The target is a bacterial toxin.

Target sequence: MLSVLRLIWDSWNVSHIARHKVTQDEVEEVCHNDPLVQEGKKNCLLVIGITKDKKVLSIILDYEDGKGVYYPVTARAASKKERKLYKQEDDKK

Starting nanobody (VHH), numbered sequentially rather than by an antibody scheme: QVQLVESGGGLVQAGGSLRLSCAASGSIGRIRGMGWYRQAPGKQRELVAAIISYDIIEYADSVKGRFTLSRDNAKNTVYLQMNSLKPEDTAVYYCNVFQHSQYWGQGTQVTVSS

Structure prediction before any mutation:
Amino acid sequence: MLSVLRLIWDSWNVSHIARHKVTQDEVEEVCHNDPLVQEGKKNCLLVIGITKDKKVLSIILDYEDGKGVYYPVTARAASKKERKLYKQEDDKK
Amino acid sequence: QVQLVESGGGLVQAGGSLRLSCAASGSIGRIRGMGWYRQAPGKQRELVAAIISYDIIEYADSVKGRFTLSRDNAKNTVYLQMNSLKPEDTAVYYCNVFQHSQYWGQGTQVTVSS
């Protein structure tokens, strides 16, 4: 269960995800729309979820100071494997 | 505080190769990104190559297939192998490490003569 109080945005991560044609708003949408959350390598979070426009994203969040505060390190369209995993977990709801 | 030391720049003929290195030292914690940017005179600083998060490597379209980024995690060092260099690659190359804040090296000049 991901409970996001705040995502931290700066010029670095906004410009970085833009290279993958992902906007800040799309990441916010996914993170607040009951995404699939897994622990990733090096103690980060892998977040897979869907935008309002039905785009499935794969997002890496890093922890920040404070409960519910995260830093989006990167985001991109989910792979075929990630889409399949998301669909399987979403079907259980 | 993180200190970054770049090396390996210089003058090379078109078609040649250079290998840049950047060693990070100081208060090294969780690294969100580490890699290389470049800035040519009169242009904005642009991403060349970076390792994002832990194992995701990204390249600028203009360098794909010619440049290879690698990392030695034990030494907190990244290397940029630059092959098939073009005059358009001429720029100051900056090492970048991002933890909670961005840290920048002093820059190393790469000049590719035609």
């Amino acid at each position: 269960m991901l409970s996001v109080l705040r995502l931290i945005w700066d010029s670095w991560n906004v410009s970085h995800i833009a290279r993958h044609k992902v906007t800040q708003d799309e990441v916010e949408e996914v993170c607040h729309n009951d995404p699939l959350v897994q622990e990733g390598k090096k103690n980060c979070l892998l977040v897979i979820g869907i935008t309002k426009d039905k785009k499935v994203l794969s997002i890496i969040l890093d922890y920040e100071d404070g409960k519910g505060v995260y830093y989006p390190v990167t985001a991109r369209a989910a792979s075929k494997k990630e889409r399949k995993l998301y669909k399987q977990e979403d079907d259980k709801k | 505080q993180v200190q970054l030391v770049e090396s390996g720049g210089g003058l090379v003929q078109a078609g040649g190769s250079l290998r840049l290195s950047c060693a990070a030292s100081g208060s090294i914690g969780r690294i969100r990104g580490m890699g290389w940017y470049r800035q040519a005179p009169g242009k904005q600083r642009e991403l060349v190559a970076a390792i994002i998060s832990y194992d995701i490597i990204e390249y600028a379209d203009s360098v794909k297939g010619r440049f290879t980024l690698s990392r030695d995690n034990a030494k907190n060092t990244v290397y940029l192998q630059m092959n098939s260099l073009k005059p358009e690659d001429t720029a100051v190359y900056y090492c970048n490490v991002f933890q909670h804040s961005q840290y920048w090296g002093q820059g190393t000049q790469v000049t590719v003569s035609s």

All structures and changes in binding described here are computed predictions, not measurements.

S53I+Y54G+H100R improves predicted binding over the starting design. In CDR2, S53 only grazes the target, whereas I53 rests against target K42, C44 and V73, and G54 gives up the tyrosine's packing against target K41 and K42. In CDR3, H100 is at the edge of contact with target E64, while R100 forms salt bridges with both E64 and D65. Better nonpolar contact at position 53 may help, but the three effects cannot be separated here. This mutant becomes the current lead.

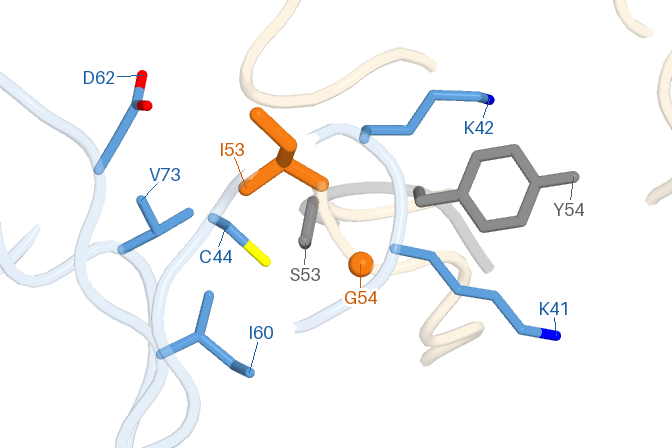
S53I and Y54G near target K41, K42, C44 and V73, with old side chains in gray, new ones in orange and target residues in blue. Throughout, dashed lines are the polar contacts of just the one model drawn; the text goes by what most predictions agree on, which may be fewer bonds.

Q102M leaves predicted binding essentially unchanged. Glutamine and methionine both lie against target W12 from this CDR3 position, so the amide does not seem to supply anything special. The current lead keeps Q102.

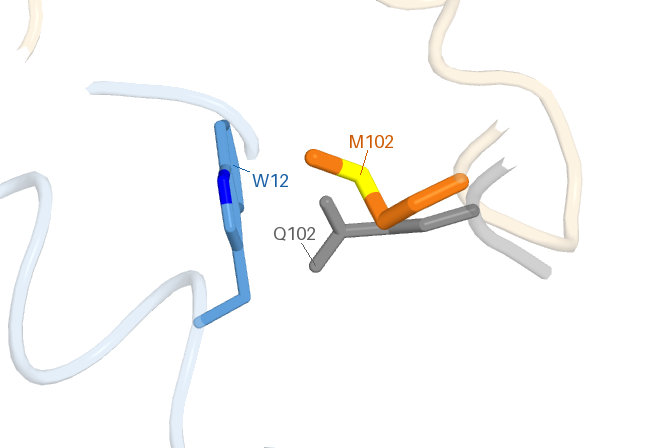
Q102M beside target W12.

I52Y+G54W+Y59W, all in CDR2, gives a predicted loss. In the current lead, I52 sits against target V73, G54 is just within reach of target K41 and C44, and Y59 brushes target R19. The mutant cannot be placed reliably on the toxin, so there are no new contacts to interpret. Crowding by three larger side chains is plausible, but only a guess. None is kept.

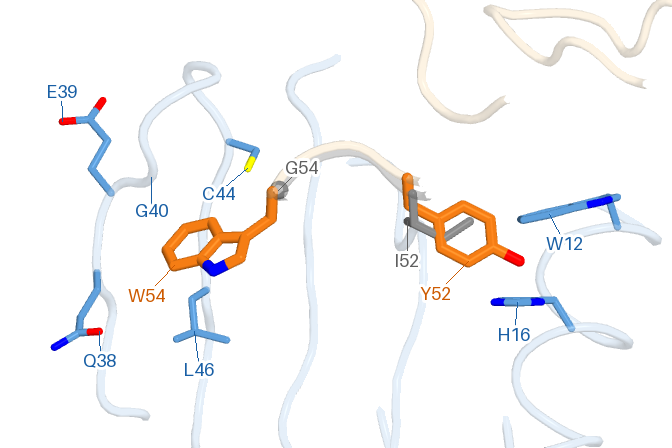
G54W and I52Y with target W12, H16, Q38, E39, G40, C44 and L46.

With R100K, predicted binding is about the same. Lysine reproduces the arginine's salt bridges to target E64 and D65. The guanidinium group therefore looks replaceable, although swapping one cation for another cannot tell us whether the charge matters. R100 stays.

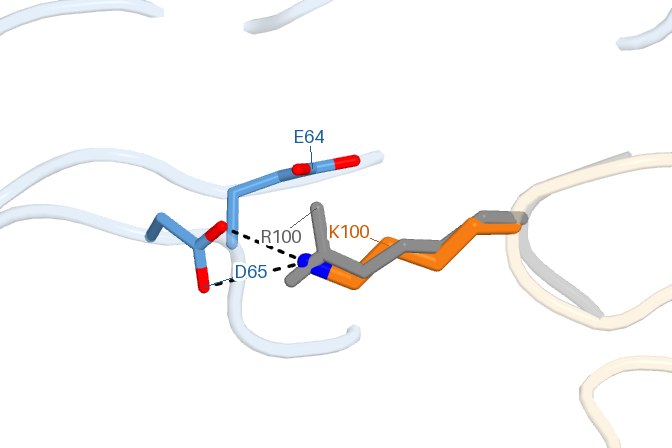
R100K next to target E64 and D65.

R30V, in CDR1, is predicted to impair binding. R30 hydrogen bonds to the backbone of target K42 and N43, and lies along target D62 while forming a salt bridge with it. A short, nonpolar valine can offer none of those polar interactions. That is the likely explanation, though the mutant's binding geometry is too uncertain to confirm it. The arginine is retained.

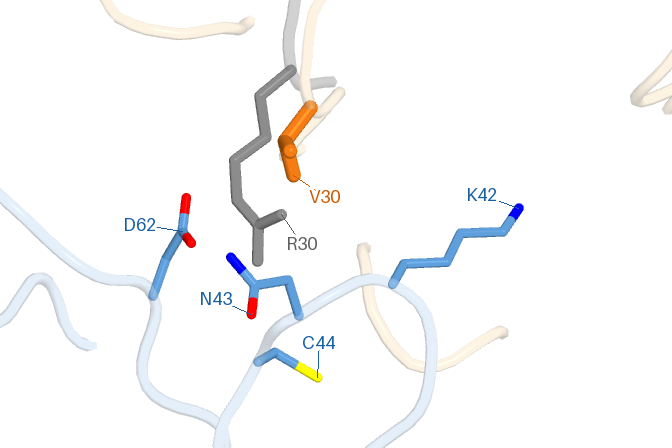
R30V with target K42, N43, C44 and D62.

I53T is level with the current lead by the score. Threonine keeps the contacts with target C44 and V73 and trades K42 for I60 and D62, while binder D55 shifts its packing from target K41 to K42. Isoleucine and threonine are both beta-branched, and the site appears to accept either despite their different polarity. I53 remains.

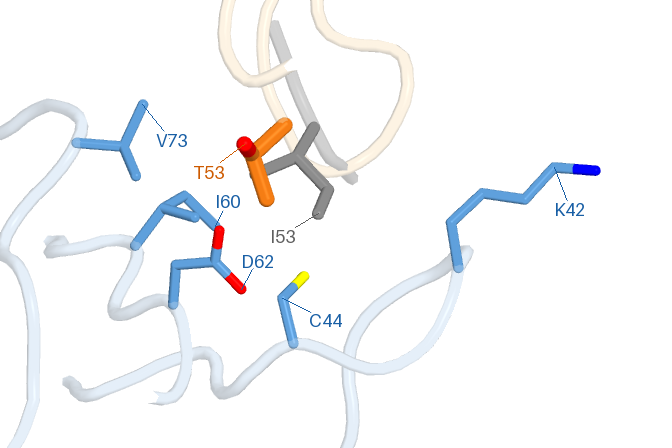
I53T among target K42, C44, I60, D62 and V73.

F98K, in CDR3, produces a large predicted gain. The phenylalanine packs against target W12 and Y71, and lysine preserves both contacts while adding a salt bridge to target D10. Its methylene chain can apparently stand in for the ring, with the amine reaching a charge that phenylalanine leaves unused. Around target W12, a hydrogen bond from binder N96 replaces one from Y37, and binder I52 comes into contact. The mutant takes over as the current lead.

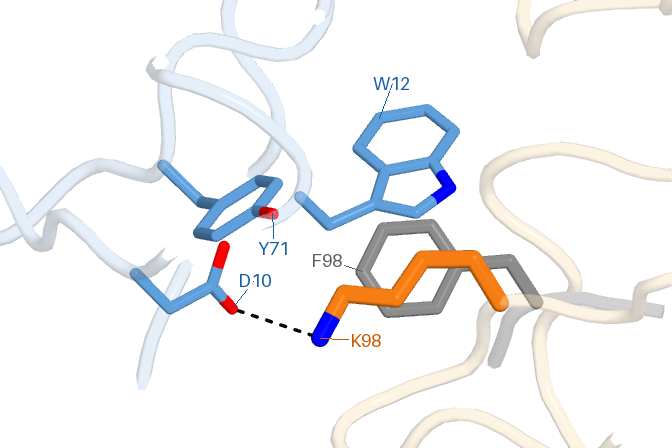
F98K with target D10, W12 and Y71.

R32Y+G33Q+Y59L reduces predicted binding. R32, in CDR1, forms salt bridges with target D62 and E64 and hydrogen bonds to the backbone of target Y63. Tyrosine still packs there and donates a hydrogen bond to D62, but the salt bridges and backbone bond disappear. Q33 gains contact with target W12 and a hydrogen bond to target R19, while L59 has no lasting partner. The new contacts may fail to repay the loss of the arginine, though any of the three mutations could contribute. The current lead stands.

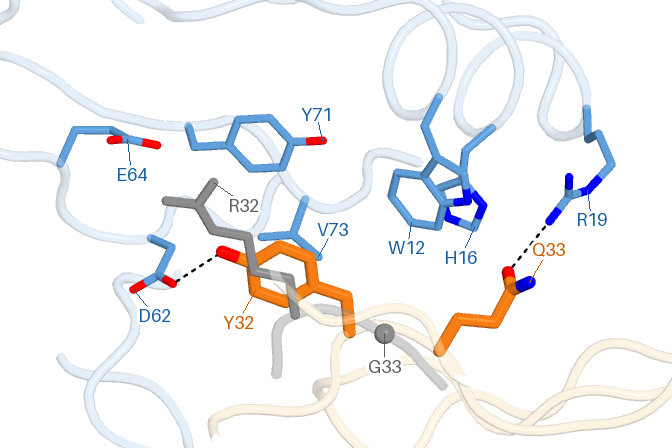
R32Y and G33Q near target W12, R19, D62, E64, Y71 and V73.

For R32L+D55N+E58A, the predicted loss is large. L32 retains only the packing against target D62 and Y71, and N55 skims target K41 where D55 rested against it. A58 abandons a whole CDR2 network, in which the glutamate hydrogen bonds to target H16, H20 and T74 and pairs with target R19. Stripping polar interactions from separate parts of the interface probably adds up, and the mutant is dropped.

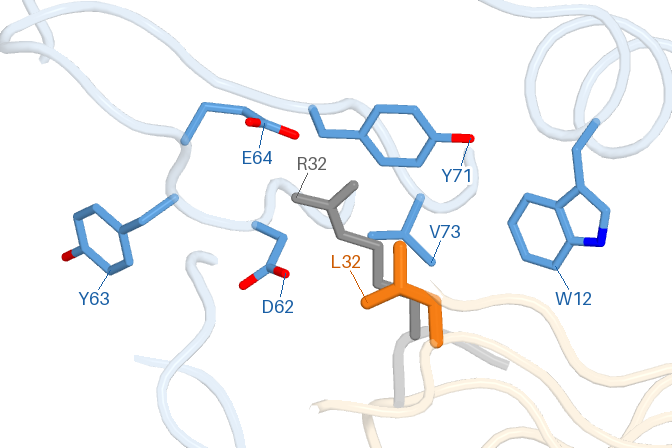
R32L from the triple mutant, with target W12, D62, Y63, E64, Y71 and V73.

R30S is inferior by the score. Serine hardly reaches target D62, and both the salt bridge and the bonds to the backbone of target K42 and N43 are gone. Taken with valine, this suggests that a short side chain falls short here whether or not it is polar. R30 stays.

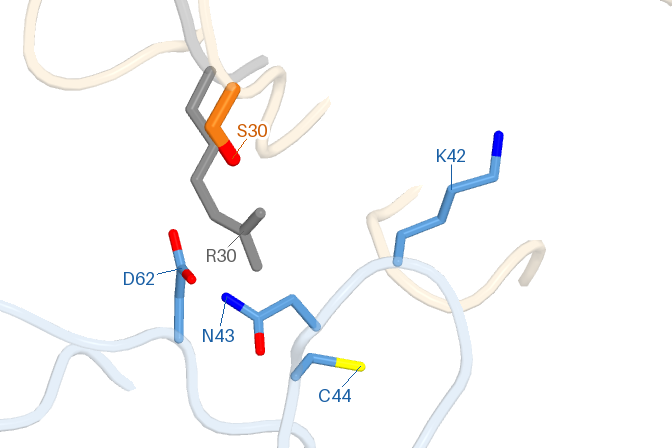
R30S alongside target K42, N43, C44 and D62.

R32F+Y59R+R100T sharply reduces predicted binding. F32 lies against target D62 and Y71 without the arginine's polar bonds, T100 loses the salt bridges to target E64 and D65, and R59, like the tyrosine, only brushes target R19. The mutant thus withdraws two cations from an acidic stretch and puts one near a target arginine. Either change could be costly, but their shares are unknown. Nothing is carried forward.

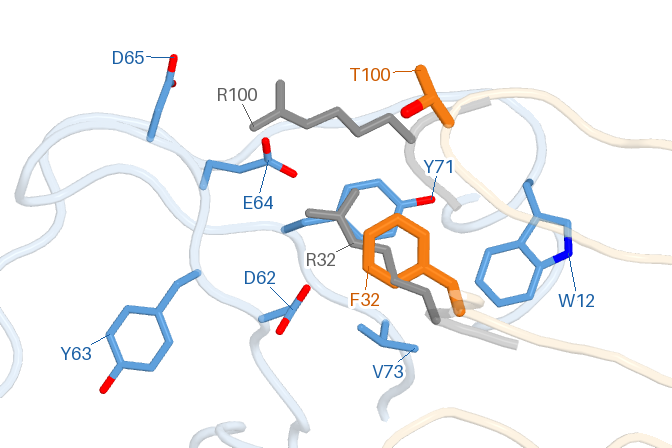
R32F and R100T near target D62, Y63, E64, D65 and Y71.

R32L on its own gives a predicted loss. Leucine keeps the packing against target D62 and Y71 but loses the salt bridges and the bond to the target Y63 backbone, which points to the arginine's charged head as the valuable part. The loss is smaller than with R32L+D55N+E58A, so D55N, E58A or both probably add a cost in that mutant. The current lead retains R32.

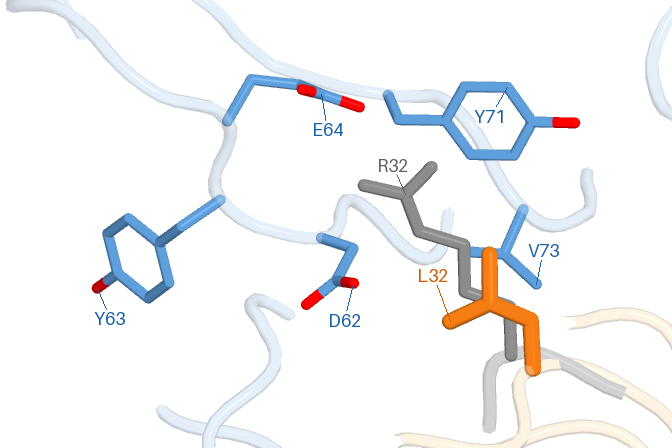
R32L with target D62, Y63, E64, Y71 and V73.

R100E makes no appreciable difference to predicted binding. The salt bridges to target E64 and D65 vanish, and glutamate finds no stable contact. New packing of binder I52 on target H16 and binder E58 on target H20 may compensate, or these bridges to a target loop may simply be worth little. Either way, a salt bridge in a model need not be essential. R100 is left in place.

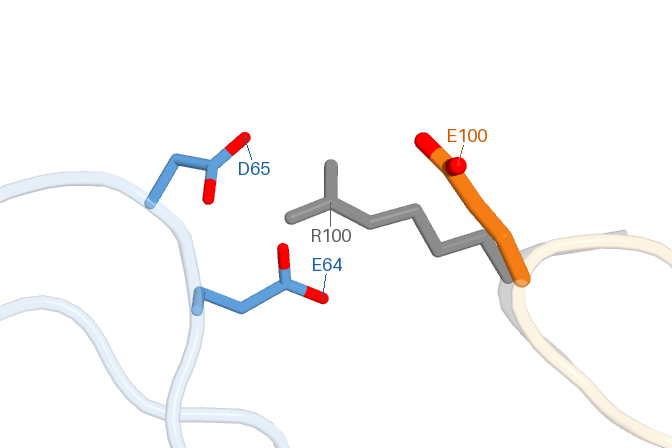
R100E beside target E64 and D65.

K98E is predicted to impair binding severely. Glutamate still touches target W12 and hydrogen bonds to target Y71, but it puts a negative charge near target D10, where lysine made a salt bridge. Lysine, phenylalanine and glutamate now fall in the order expected if the charge facing D10 governs this position: positive, then neutral, then negative. K98 is kept.

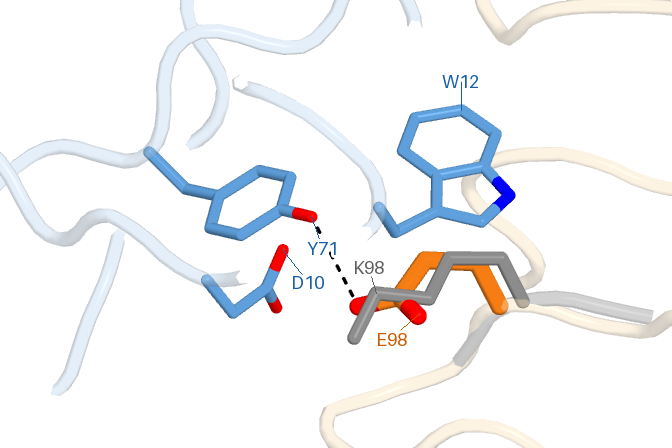
K98E among target D10, W12 and Y71.

Predicted binding holds steady with Q102S. The shorter serine loses most of the glutamine's contact with target W12, while binder R32 and I52 pick up target V73 and H16, respectively. Close packing from position 102 appears dispensable, and the current lead is unchanged.

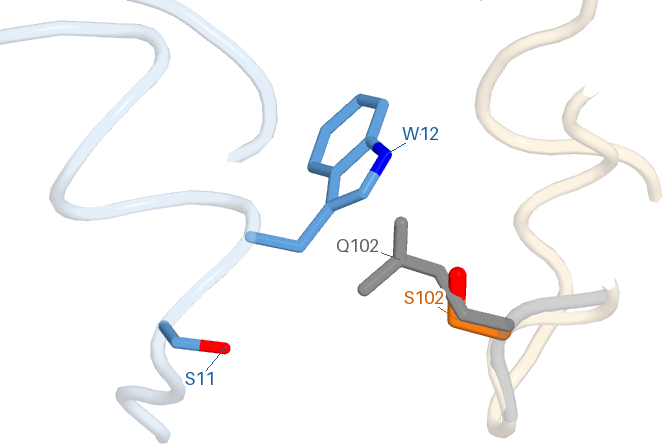
Q102S next to target S11 and W12.

G33S, in CDR1, is superior by the score. Glycine scarcely meets target W12, whereas serine settles against it. Binder R32 also gains contact with target V73, and I53 with target C44, although binder I52 and N96 lose their interactions with W12. A small side chain plausibly fills spare room beside the indole ring. This mutant is now the current lead.

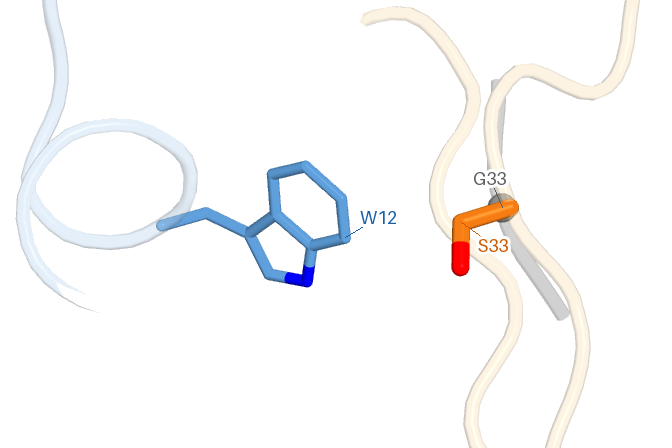
G33S beside target W12.

Q102R reduces predicted binding. Arginine lies against target W12 just as glutamine does, so the contacts do not explain the result. Since methionine and serine are tolerated in earlier leads, the added charge or length may be responsible. Q102 stays.

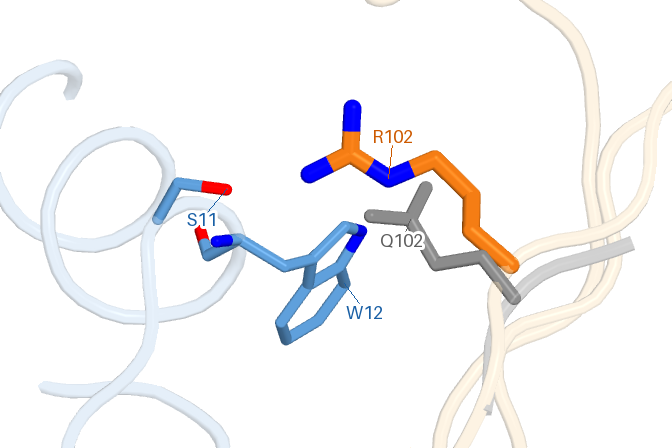
R102 and the original Q102 with target S11 and W12.

R30Y brings a large predicted loss. The ring still packs against target D62, but the salt bridge and the hydrogen bonds to the backbone of target K42 and N43 are lost. Binder D55 also loses its salt bridge to target K41. Bulk seems no substitute for arginine's combination of reach, charge and hydrogen bond donors, and the mutation is not kept.

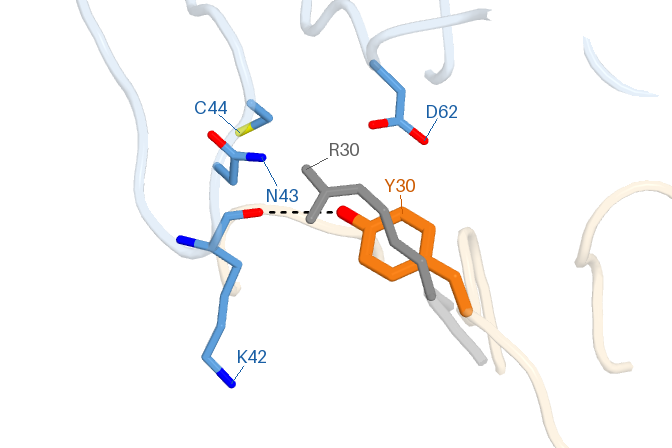
R30Y near target K42, N43, C44 and D62.

The best design overall is G33S+S53I+Y54G+F98K+H100R, with a confidently modelled interface and greatly improved predicted binding relative to the start.

Its sequence: QVQLVESGGGLVQAGGSLRLSCAASGSIGRIRSMGWYRQAPGKQRELVAAIIIGDIIEYADSVKGRFTLSRDNAKNTVYLQMNSLKPEDTAVYYCNVKQRSQYWGQGTQVTVSS

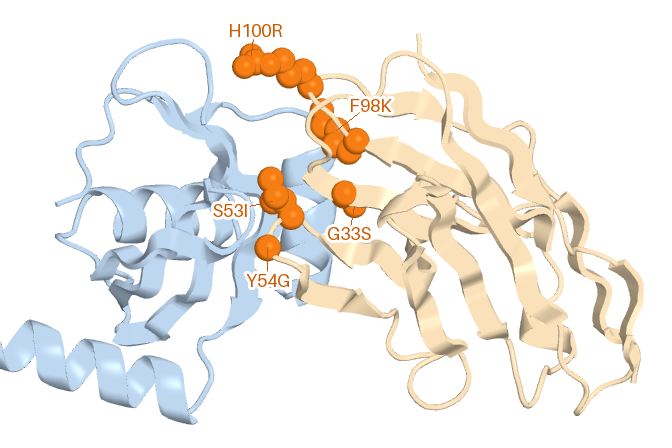
The whole final complex, with the target in pale blue, the binder in pale orange and the side chains that differ from the start as orange spheres.

For this toxin, the predictions favor long, positively charged side chains at three binder positions: R30 for target D62 and the K42 and N43 backbone, R32 for target D62, E64 and the Y63 backbone, and K98 for target D10 and the neighboring W12. They also favor a small serine at binder position 33, against that same tryptophan. Binder D55, facing target K41, and E58, facing target H16, R19, H20 and T74, look worth keeping acidic, although they are only tested together. Likewise, the benefit of I53, G54 and R100 is known only as a group.

There is some freedom elsewhere in the binder: position 53 accepts isoleucine or threonine, 100 accepts either charge, and 102 accepts glutamine, methionine or serine. The predictions argue against uncharged replacements at 30 or 32 even when packing survives, an acid at 98, arginine at 102, and enlarging 52, 54 and 59 together with aromatic side chains.